Target, a DUF2285 domain-containing protein or one domain of it: MTRAEADALKWLFDHGGDGVFAGRDHQVLLARGETAPFMRSTWNALARLGRVEFYGKRRLRILQPERT

Starting antibody Fv: VH: QVQLLESGGKLVKPGGSLRLSCAASGFTFSKYGMIWIRQAPGKGLEWISYISRDGDKIIYADSLMGRFTISRDNAKNSLYLQMNSLRTEDTAVYYCARTARSREPEGDSESPQWHWGQGTLVTVSS VL: DIVMTQSPLSLPVTPGEPASISCRSSQSLVYEGFMSLLEWYLQKPGQSPQLLIYLAKLRASGVPDRFSGSGSGTDFTLKISRVEAEDAGVYYCMQNLKPPLTFGGGTKVEIK

Folding the sequences together gives this model.
Amino acid sequence: MTRAEADALKWLFDHGGDGVFAGRDHQVLLARGETAPFMRSTWNALARLGRVEFYGKRRLRILQPERT
Amino acid sequence: QVQLLESGGKLVKPGGSLRLSCAASGFTFSKYGMIWIRQAPGKGLEWISYISRDGDKIIYADSLMGRFTISRDNAKNSLYLQMNSLRTEDTAVYYCARTARSREPEGDSESPQWHWGQGTLVTVSS
Amino acid sequence: DIVMTQSPLSLPVTPGEPASISCRSSQSLVYEGFMSLLEWYLQKPGQSPQLLIYLAKLRASGVPDRFSGSGSGTDFTLKISRVEAEDAGVYYCMQNLKPPLTFGGGTKVEIK
Repeated sequence: MTRAEADALKWLFDHGGDGVFAGRDHQVLLARGETAPFMRSTWNALARLGRVEFYGKRRLRILQPERT
Repeated sequence: QVQLLESGGKLVKPGGSLRLSCAASGFTFSKYGMIWIRQAPGKGLEWISYISRDGDKIIYADSLMGRFTISRDNAKNSLYLQMNSLRTEDTAVYYCARTARSREPEGDSESPQWHWGQGTLVTVSS
Repeated sequence: DIVMTQSPLSLPVTPGEPASISCRSSQSLVYEGFMSLLEWYLQKPGQSPQLLIYLAKLRASGVPDRFSGSGSGTDFTLKISRVEAEDAGVYYCMQNLKPPLTFGGGTKVEIK
């Protein structure tokens, strides 16, 4: 996980762990009314790492780790 | 719509045996770990066992002392709990639950949470 | 095993007033620095438990924003800013750090 990915994960956690993509191209994540200062590609990378998931209509949320 | 239906709870005598079943539908059963939780009447929740999606990892609460066996049949979308040497303190409602998600999300709602069944009552009494 | 201790055991609340429930773990629940593997559940009468909070601080889908979780490590709090009648039930904390997964003893919230 890169520094940018770690910073993005913490940012989203600090903003409630759930956001919605907005703007003309749906490239900008909003959480708790604030624009995330991270590129869509950072969120895509976190999703490939299993740390967040895209769901519903343009939403993103932090995943709970798979546990036993 | 995820559904879990426990069955097999009934009155048994101390020292007896009982097998509980949990029938799963509305999701790909083989992609999820499964758990049993129990709740004695008027008491709190107790996690008792976990089984991985393939059945290759199984964990029990120490309090069971080897008396219970969890198993699954992915072809039948079913989870089981075999309970032996039953004691009065095993009297409880037994719930099965699906873990919060697979590594490959199925794309539906209600994440990130366990999905619980409705429970089946086991009474162990003379 | 990780022991989870809740207080109070019973919490009568007037509708519209805040409520606060404490949970303490016998071991740190920290996972990857800033997250703690601590969940809050509500069991309404006659129902199976439902998730309110995960990772100590994140609301589950559909949970009203009057519910908030705080804390890290070993000391955790669930707060309800303005209790409503539908919030009555037994609240449990649970650690999800390592098996056996363990619950707190429960806090019964009653609406006066």

The site spans a helical patch (Leu9, Lys10, Phe13), the neighbouring Gly16 and Gly17, strand residues Glu53, Arg61 and Ile62, and the tail from Leu63 to Thr68. The light chain covers the helix and shares the tail with the heavy chain. Salt bridges initially join H:Arg53 to Glu66, H:Arg101 to Glu53 and L:Glu32 to Arg51.

H: and L: mark the antibody's heavy and light chains, each numbered sequentially, and residues without a prefix belong to the target. All structures and binding outcomes here are computed, and none is measured. Each design is built on and compared with the template, the best sequence up to that point.

The first design, L:p.Leu55Ala, ranks level with the template, which stays. This CDR-L2 leucine only grazes Phe13 and the stretch from Ile62 to Pro65. With alanine, the backbone hydrogen-bonds to Gln64, while the H:Arg53 salt bridge to Glu66 disappears. The leucine side chain seems to contribute little.

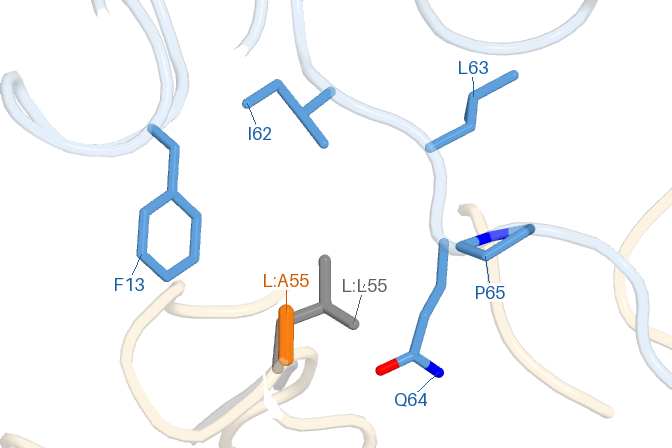
L:p.Leu55Ala beside Phe13 and Ile62 to Pro65, with the old side chain gray, the new one orange and target residues blue. Here and below, any dashes link polar atoms that lie close in one sampled model; some don't hold up in repeat predictions, and the text doesn't count them.

Combining L:p.Leu37Val, L:p.Leu58Ile and L:p.Asn96Tyr weakens the modelled interaction. L:Val37 keeps Pro65 but loses Arg67, and L:Ile58 keeps Phe13 and Gly16 but loses Gly17 and Ile62. L:Tyr96 gives up a backbone hydrogen bond to Arg67 and bonds to Gln64, which loses L:Glu39 as a partner. The cost cannot be assigned to any one replacement.

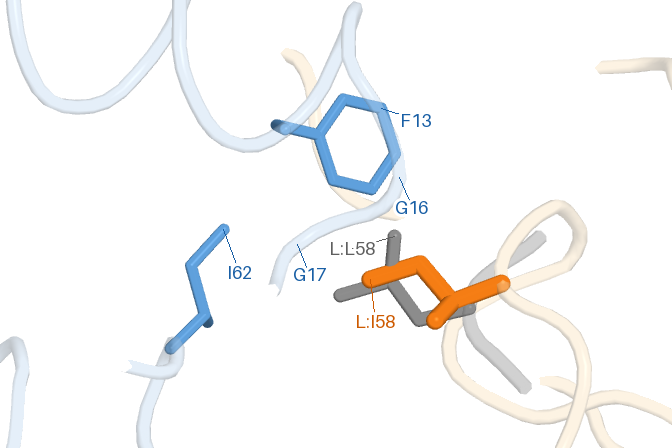
L:p.Leu58Ile with Phe13, Gly16, Gly17 and Ile62.

With L:p.Lys98Gln, predicted binding is essentially unchanged and the template stands. The CDR-L3 lysine has no lasting target contact, and glutamine merely brushes Arg67, so the charge here appears unimportant.

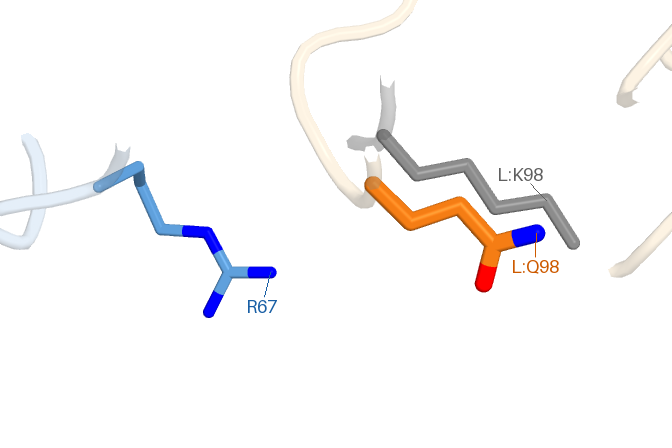
L:p.Lys98Gln near Arg67.

L:p.Lys57His is expected to reduce affinity sharply. Both side chains rest against Phe13, but with histidine the adjacent L:Leu58 loses its own contact with that ring. A new salt bridge from H:Arg101 to Glu66 does not compensate. A short, rigid imidazole may fit this part of CDR-L2 less well than a long, flexible lysine.

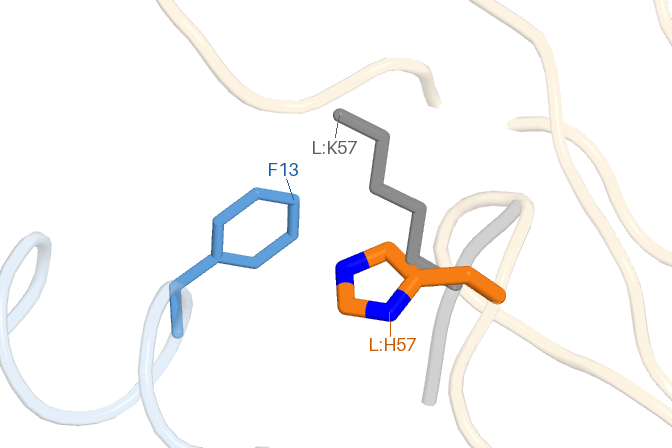
L:p.Lys57His against Phe13.

The design carrying L:p.Leu55Phe scores far below the template. Where leucine makes glancing contact, phenylalanine presses against Phe13, Ile62, Gln64 and Pro65. The H:Arg53 salt bridge is lost, but alanine loses it too without penalty. More plausibly, the ring crowds a space that suits smaller side chains.

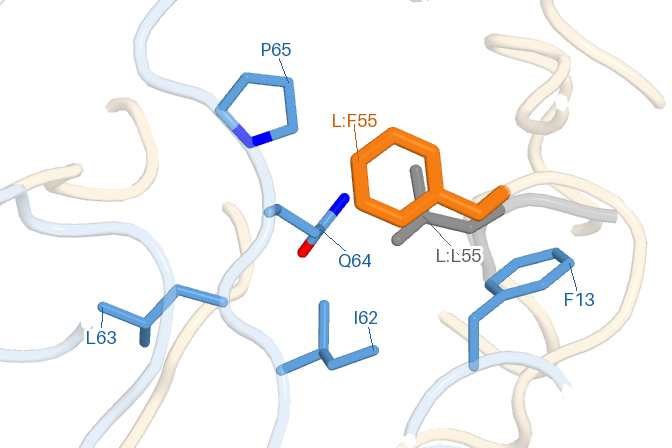
L:p.Leu55Phe among Phe13 and Ile62 to Pro65.

L:p.Tyr54Trp leaves the ranking about where it is and is not adopted. This framework tyrosine hydrogen-bonds to the Ile62 backbone and leans on Gln64. Tryptophan loses the bond but lies along Ile62, Leu63 and Gln64, while L:Leu58 lets go of Ile62. The gains and losses may roughly cancel.

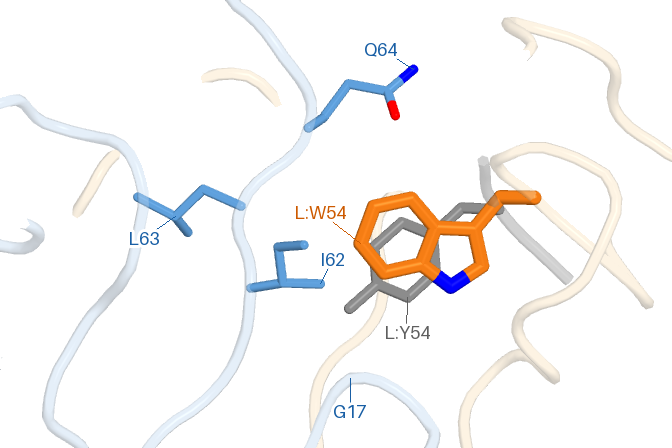
L:p.Tyr54Trp with Gly17, Ile62, Leu63 and Gln64.

By the model, L:p.Leu58Ala makes the antibody much less likely to bind. Leucine spans Phe13, Gly16, Gly17 and Ile62, whereas alanine scarcely reaches Gly16 and Ile62. L:Tyr54 and L:Leu55 pick up contact with Ile62, to little avail. Glycines leave a shallow surface that leucine probably covers well, a reading consistent with isoleucine's smaller footprint earlier.

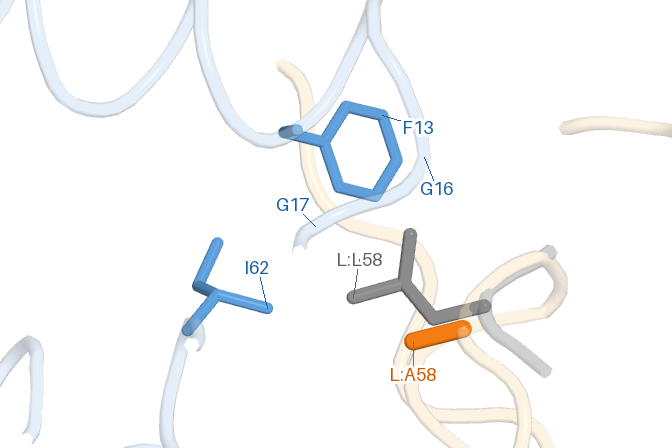
L:p.Leu58Ala facing Phe13, Gly16, Gly17 and Ile62.

H:p.Ala100Pro strengthens the modelled interaction, and this design becomes the template. In CDR-H3, alanine's marginal contact with Gln64 gives way to firm packing by the proline ring, although H:Ile59 loses Thr68. Proline also restricts the backbone and may help hold this long loop in a suitable shape.

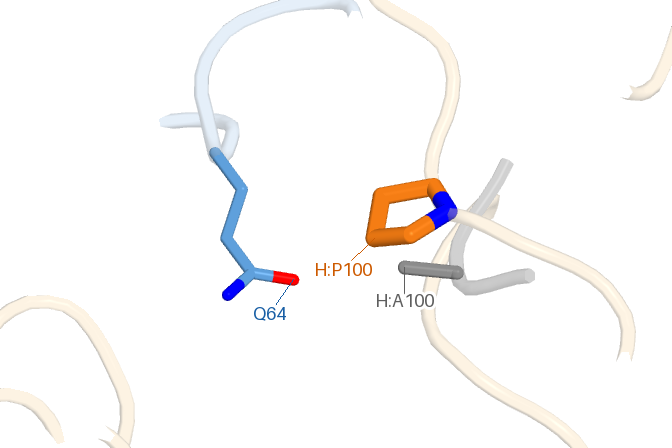
H:p.Ala100Pro next to Gln64.

On that template, H:p.Pro112Arg ranks worse. The CDR-H3 proline sits against Leu63. Arginine retains that contact and forms a salt bridge with Glu53, but also brings its positive charge close to Arg61. Repulsion, or the loss of proline's rigidity, may outweigh the new ion pair.

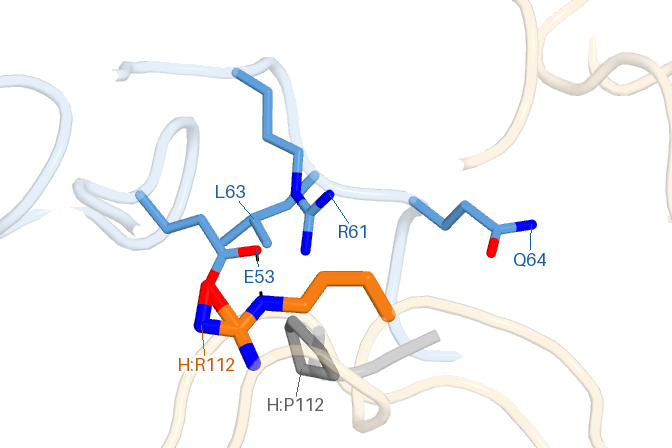
H:p.Pro112Arg with Glu53, Arg61, Leu63 and Gln64.

Together, H:p.Ser102Asp, H:p.Pro112Arg and H:p.Gln113Phe score below the template. Serine's hydrogen bond to Glu66 is replaced by an approach between like charges. H:Arg112 contacts Leu63, this time without the salt bridge, and H:Phe113 settles on Arg61 and Gln64, where glutamine has no stable contact. The arginine is already unfavourable alone, so the effects of the other two remain unclear.

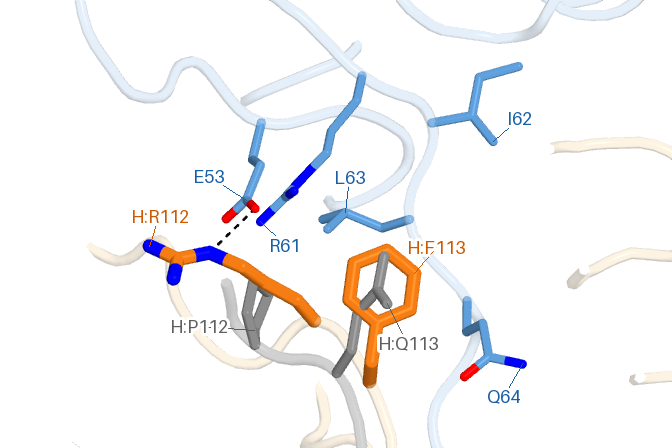
H:p.Pro112Arg and H:p.Gln113Phe with Glu53 and Arg61 to Gln64.

A design with H:p.Ser102Asp, H:p.Gly107Pro and H:p.Gln113Phe is expected to reduce affinity. H:Asp102 touches Pro65 and bonds to the Glu66 backbone, yet again places one carboxylate near another. Neither glycine nor proline at H:107 engages the target, and H:Phe113 only skims Arg61. Charge repulsion is a reasonable suspect, though aspartate is not tested alone.

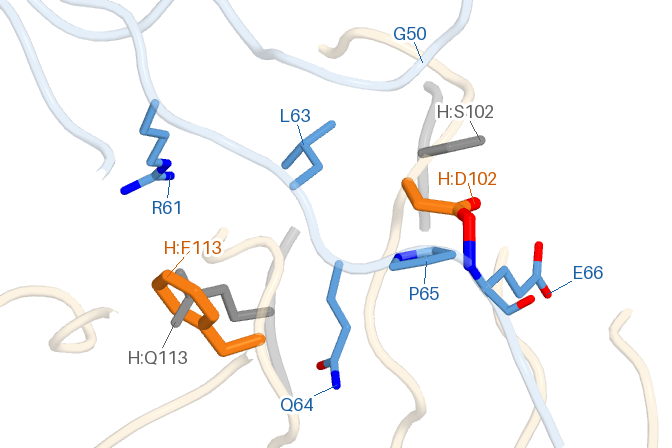
H:p.Ser102Asp and H:p.Gln113Phe with Gly50, Arg61 and Leu63 to Glu66.

L:p.Leu97Gln scores on a par with the template, which is retained. In this template the CDR-L3 leucine has no persistent contact. With glutamine the backbone hydrogen-bonds to Arg67, while L:Met35 slips off Leu9. The starting antibody makes the same bond with leucine, so it does not require glutamine's amide.

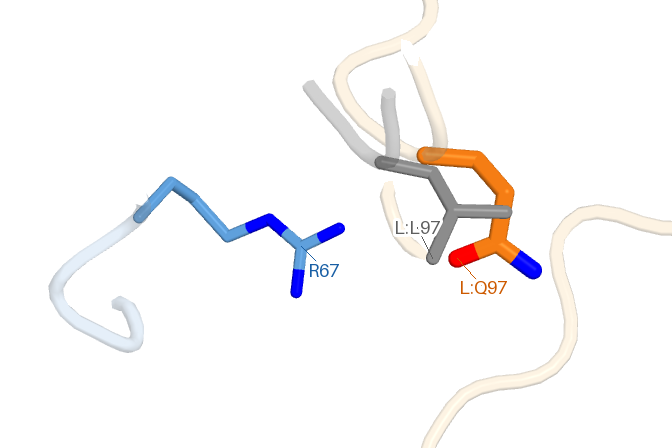
L:p.Leu97Gln beside Arg67.

The modelled interaction gets weaker with L:p.Leu37Val alone. This CDR-L1 leucine rests on Pro65, and the shorter valine holds no steady contact with the target. L:Asn96 also stops packing against Arg67. Leucine's extra reach seems to help seat the target's tail.

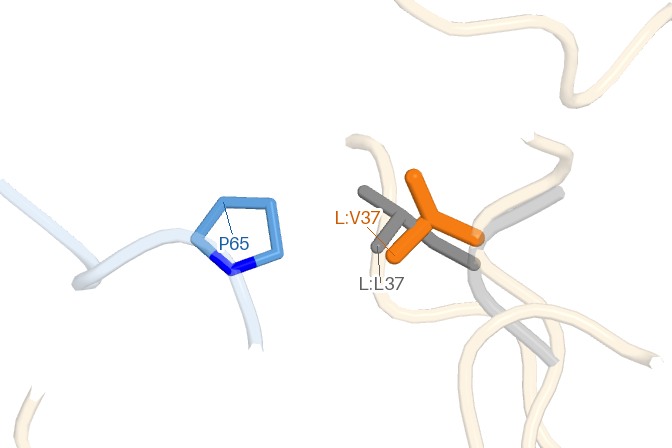
L:p.Leu37Val near Pro65.

L:p.Lys57Met ranks worse than the template. Methionine lies against Phe13 just as lysine does, and L:Ser61 gains a hydrogen bond to Arg61, so the contacts do not explain the drop. Since histidine also fares poorly, lysine's positive charge may matter, perhaps through attraction to the aromatic ring.

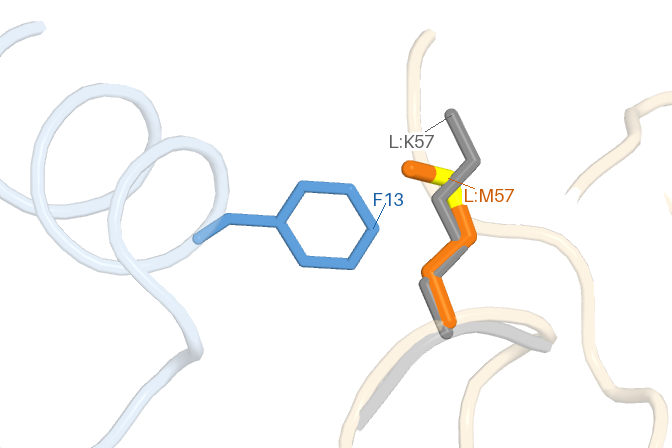
L:p.Lys57Met against Phe13.

The combination of H:p.Thr99Gln, H:p.Trp114Arg and L:p.Leu97Gln is expected to enhance affinity, and all three enter the template. H:Gln99 reaches the Thr68 backbone with a hydrogen bond, where threonine has no stable contact. H:Arg114 bonds through its backbone to Gln64, which tryptophan only grazes, and L:Gln97 again bonds to Arg67. Because the light-chain replacement is neutral alone, the heavy-chain pair probably matters more, but their contributions cannot be separated.

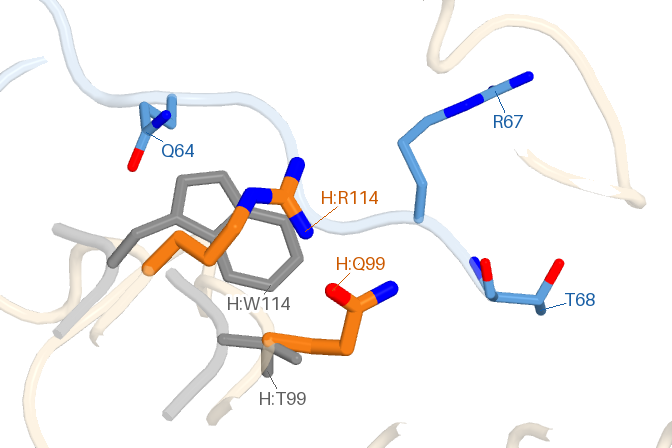
H:p.Trp114Arg and H:p.Thr99Gln with Gln64, Arg67 and Thr68.

With H:p.Pro112Asp, L:p.Leu37Ile and L:p.Asn96Thr, the design falls far below the updated template. H:Asp112 keeps Leu63 and adds a backbone bond to Gln64. However, L:Ile37 loses Pro65, and L:Thr96 loses asparagine's backbone bond and packing with Arg67. H:Pro100 also leaves Gln64, and H:Ser102 loses its hydrogen bond to Glu66. The hold on the tail appears to loosen broadly, with no single cause isolated.

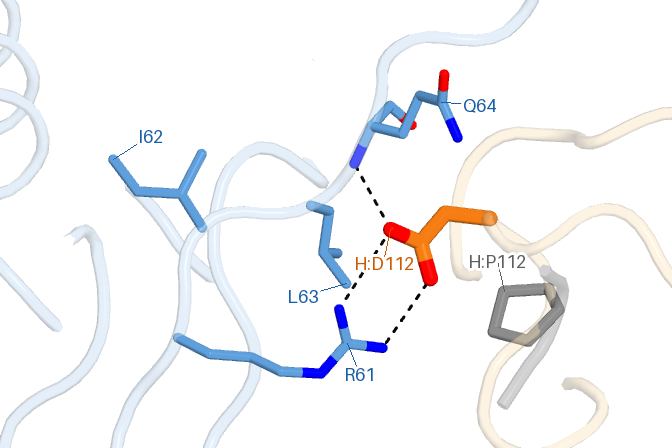
H:p.Pro112Asp with Arg61 to Gln64, the old binder laid onto the new pose.

Introduced alone, H:p.Gln113Phe makes binding more likely by the model and joins the template. Glutamine has only a fleeting contact with Gln64, whereas phenylalanine lies against Arg61, a pairing that could allow cation–π attraction. H:Arg101 regains its salt bridge with Glu53, despite nearing Arg61, and H:Ser111 loses its bond to Glu53. The earlier designs with this phenylalanine may suffer from their other replacements, though their template also differs.

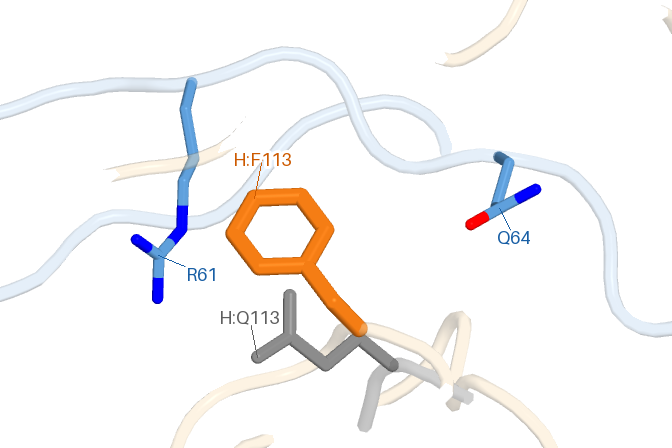
H:p.Gln113Phe with Arg61 and Gln64.

L:p.Lys98Leu makes no appreciable difference to the ranking and is not carried forward. Neither side chain has a steady target contact, although H:Ser102 loses Pro65 and H:Pro112 loses Glu53. As with glutamine, the position appears tolerant.

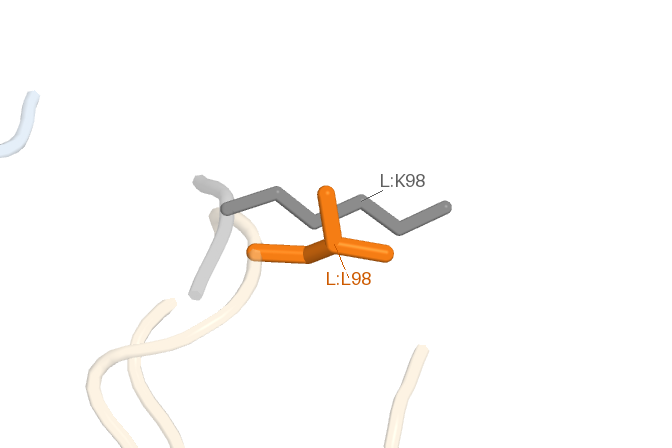
L:p.Lys98Leu, with no target residue close enough to be drawn.

The best design overall carries H:p.Thr99Gln, H:p.Ala100Pro, H:p.Gln113Phe, H:p.Trp114Arg and L:p.Leu97Gln. It ranks far better than the starting antibody, and its interface is predicted with confidence.

Final sequence: VH: QVQLLESGGKLVKPGGSLRLSCAASGFTFSKYGMIWIRQAPGKGLEWISYISRDGDKIIYADSLMGRFTISRDNAKNSLYLQMNSLRTEDTAVYYCARQPRSREPEGDSESPFRHWGQGTLVTVSS VL: DIVMTQSPLSLPVTPGEPASISCRSSQSLVYEGFMSLLEWYLQKPGQSPQLLIYLAKLRASGVPDRFSGSGSGTDFTLKISRVEAEDAGVYYCMQNQKPPLTFGGGTKVEIK

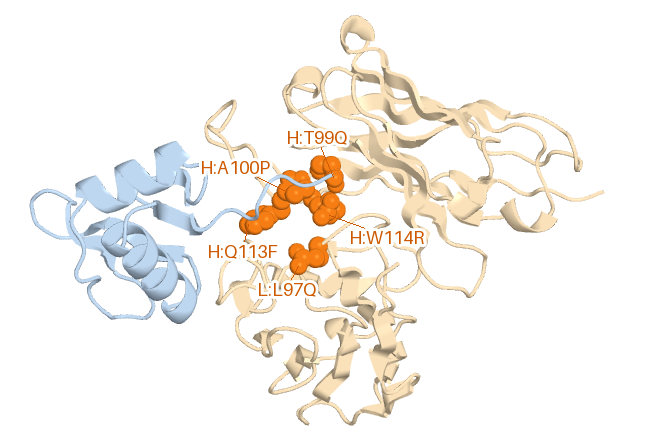
The whole final complex, with the target pale blue, the binder pale orange and side chains that differ from the start as orange spheres.

For this target, the predictions favor preserving the light chain's nonpolar contacts while fitting CDR-H3 to the stretch from Arg61 to Thr68. The Phe13 patch prefers leucine at L:58 and lysine at L:57, and Pro65 prefers leucine at L:37. L:Phe34 and L:Met35 also cover the helix, though neither is varied here. L:Asn96 is worth keeping beside Arg67, on evidence from combined replacements only.

In CDR-H3, the model favors proline at H:100 against Gln64, proline at H:112 against Leu63 and phenylalanine at H:113 against Arg61. H:Gln99, which bonds to the tail's backbone, and H:Arg114 are supported only as a group with L:Gln97, and H:Arg114 shows no steady contact in the final model. L:98 accepts varied side chains, L:55 accepts alanine and L:54 accepts tryptophan, all without predicted gain.

The predictions argue against an aromatic ring at L:55, shorter or β-branched residues at L:37 and L:58, histidine or methionine at L:57, and charged replacements at H:112. More tentatively, they disfavor an acid at H:102 beside Glu66. Added contacts alone are a poor guide here, since both a bulkier ring and a new salt bridge can accompany weaker predicted binding.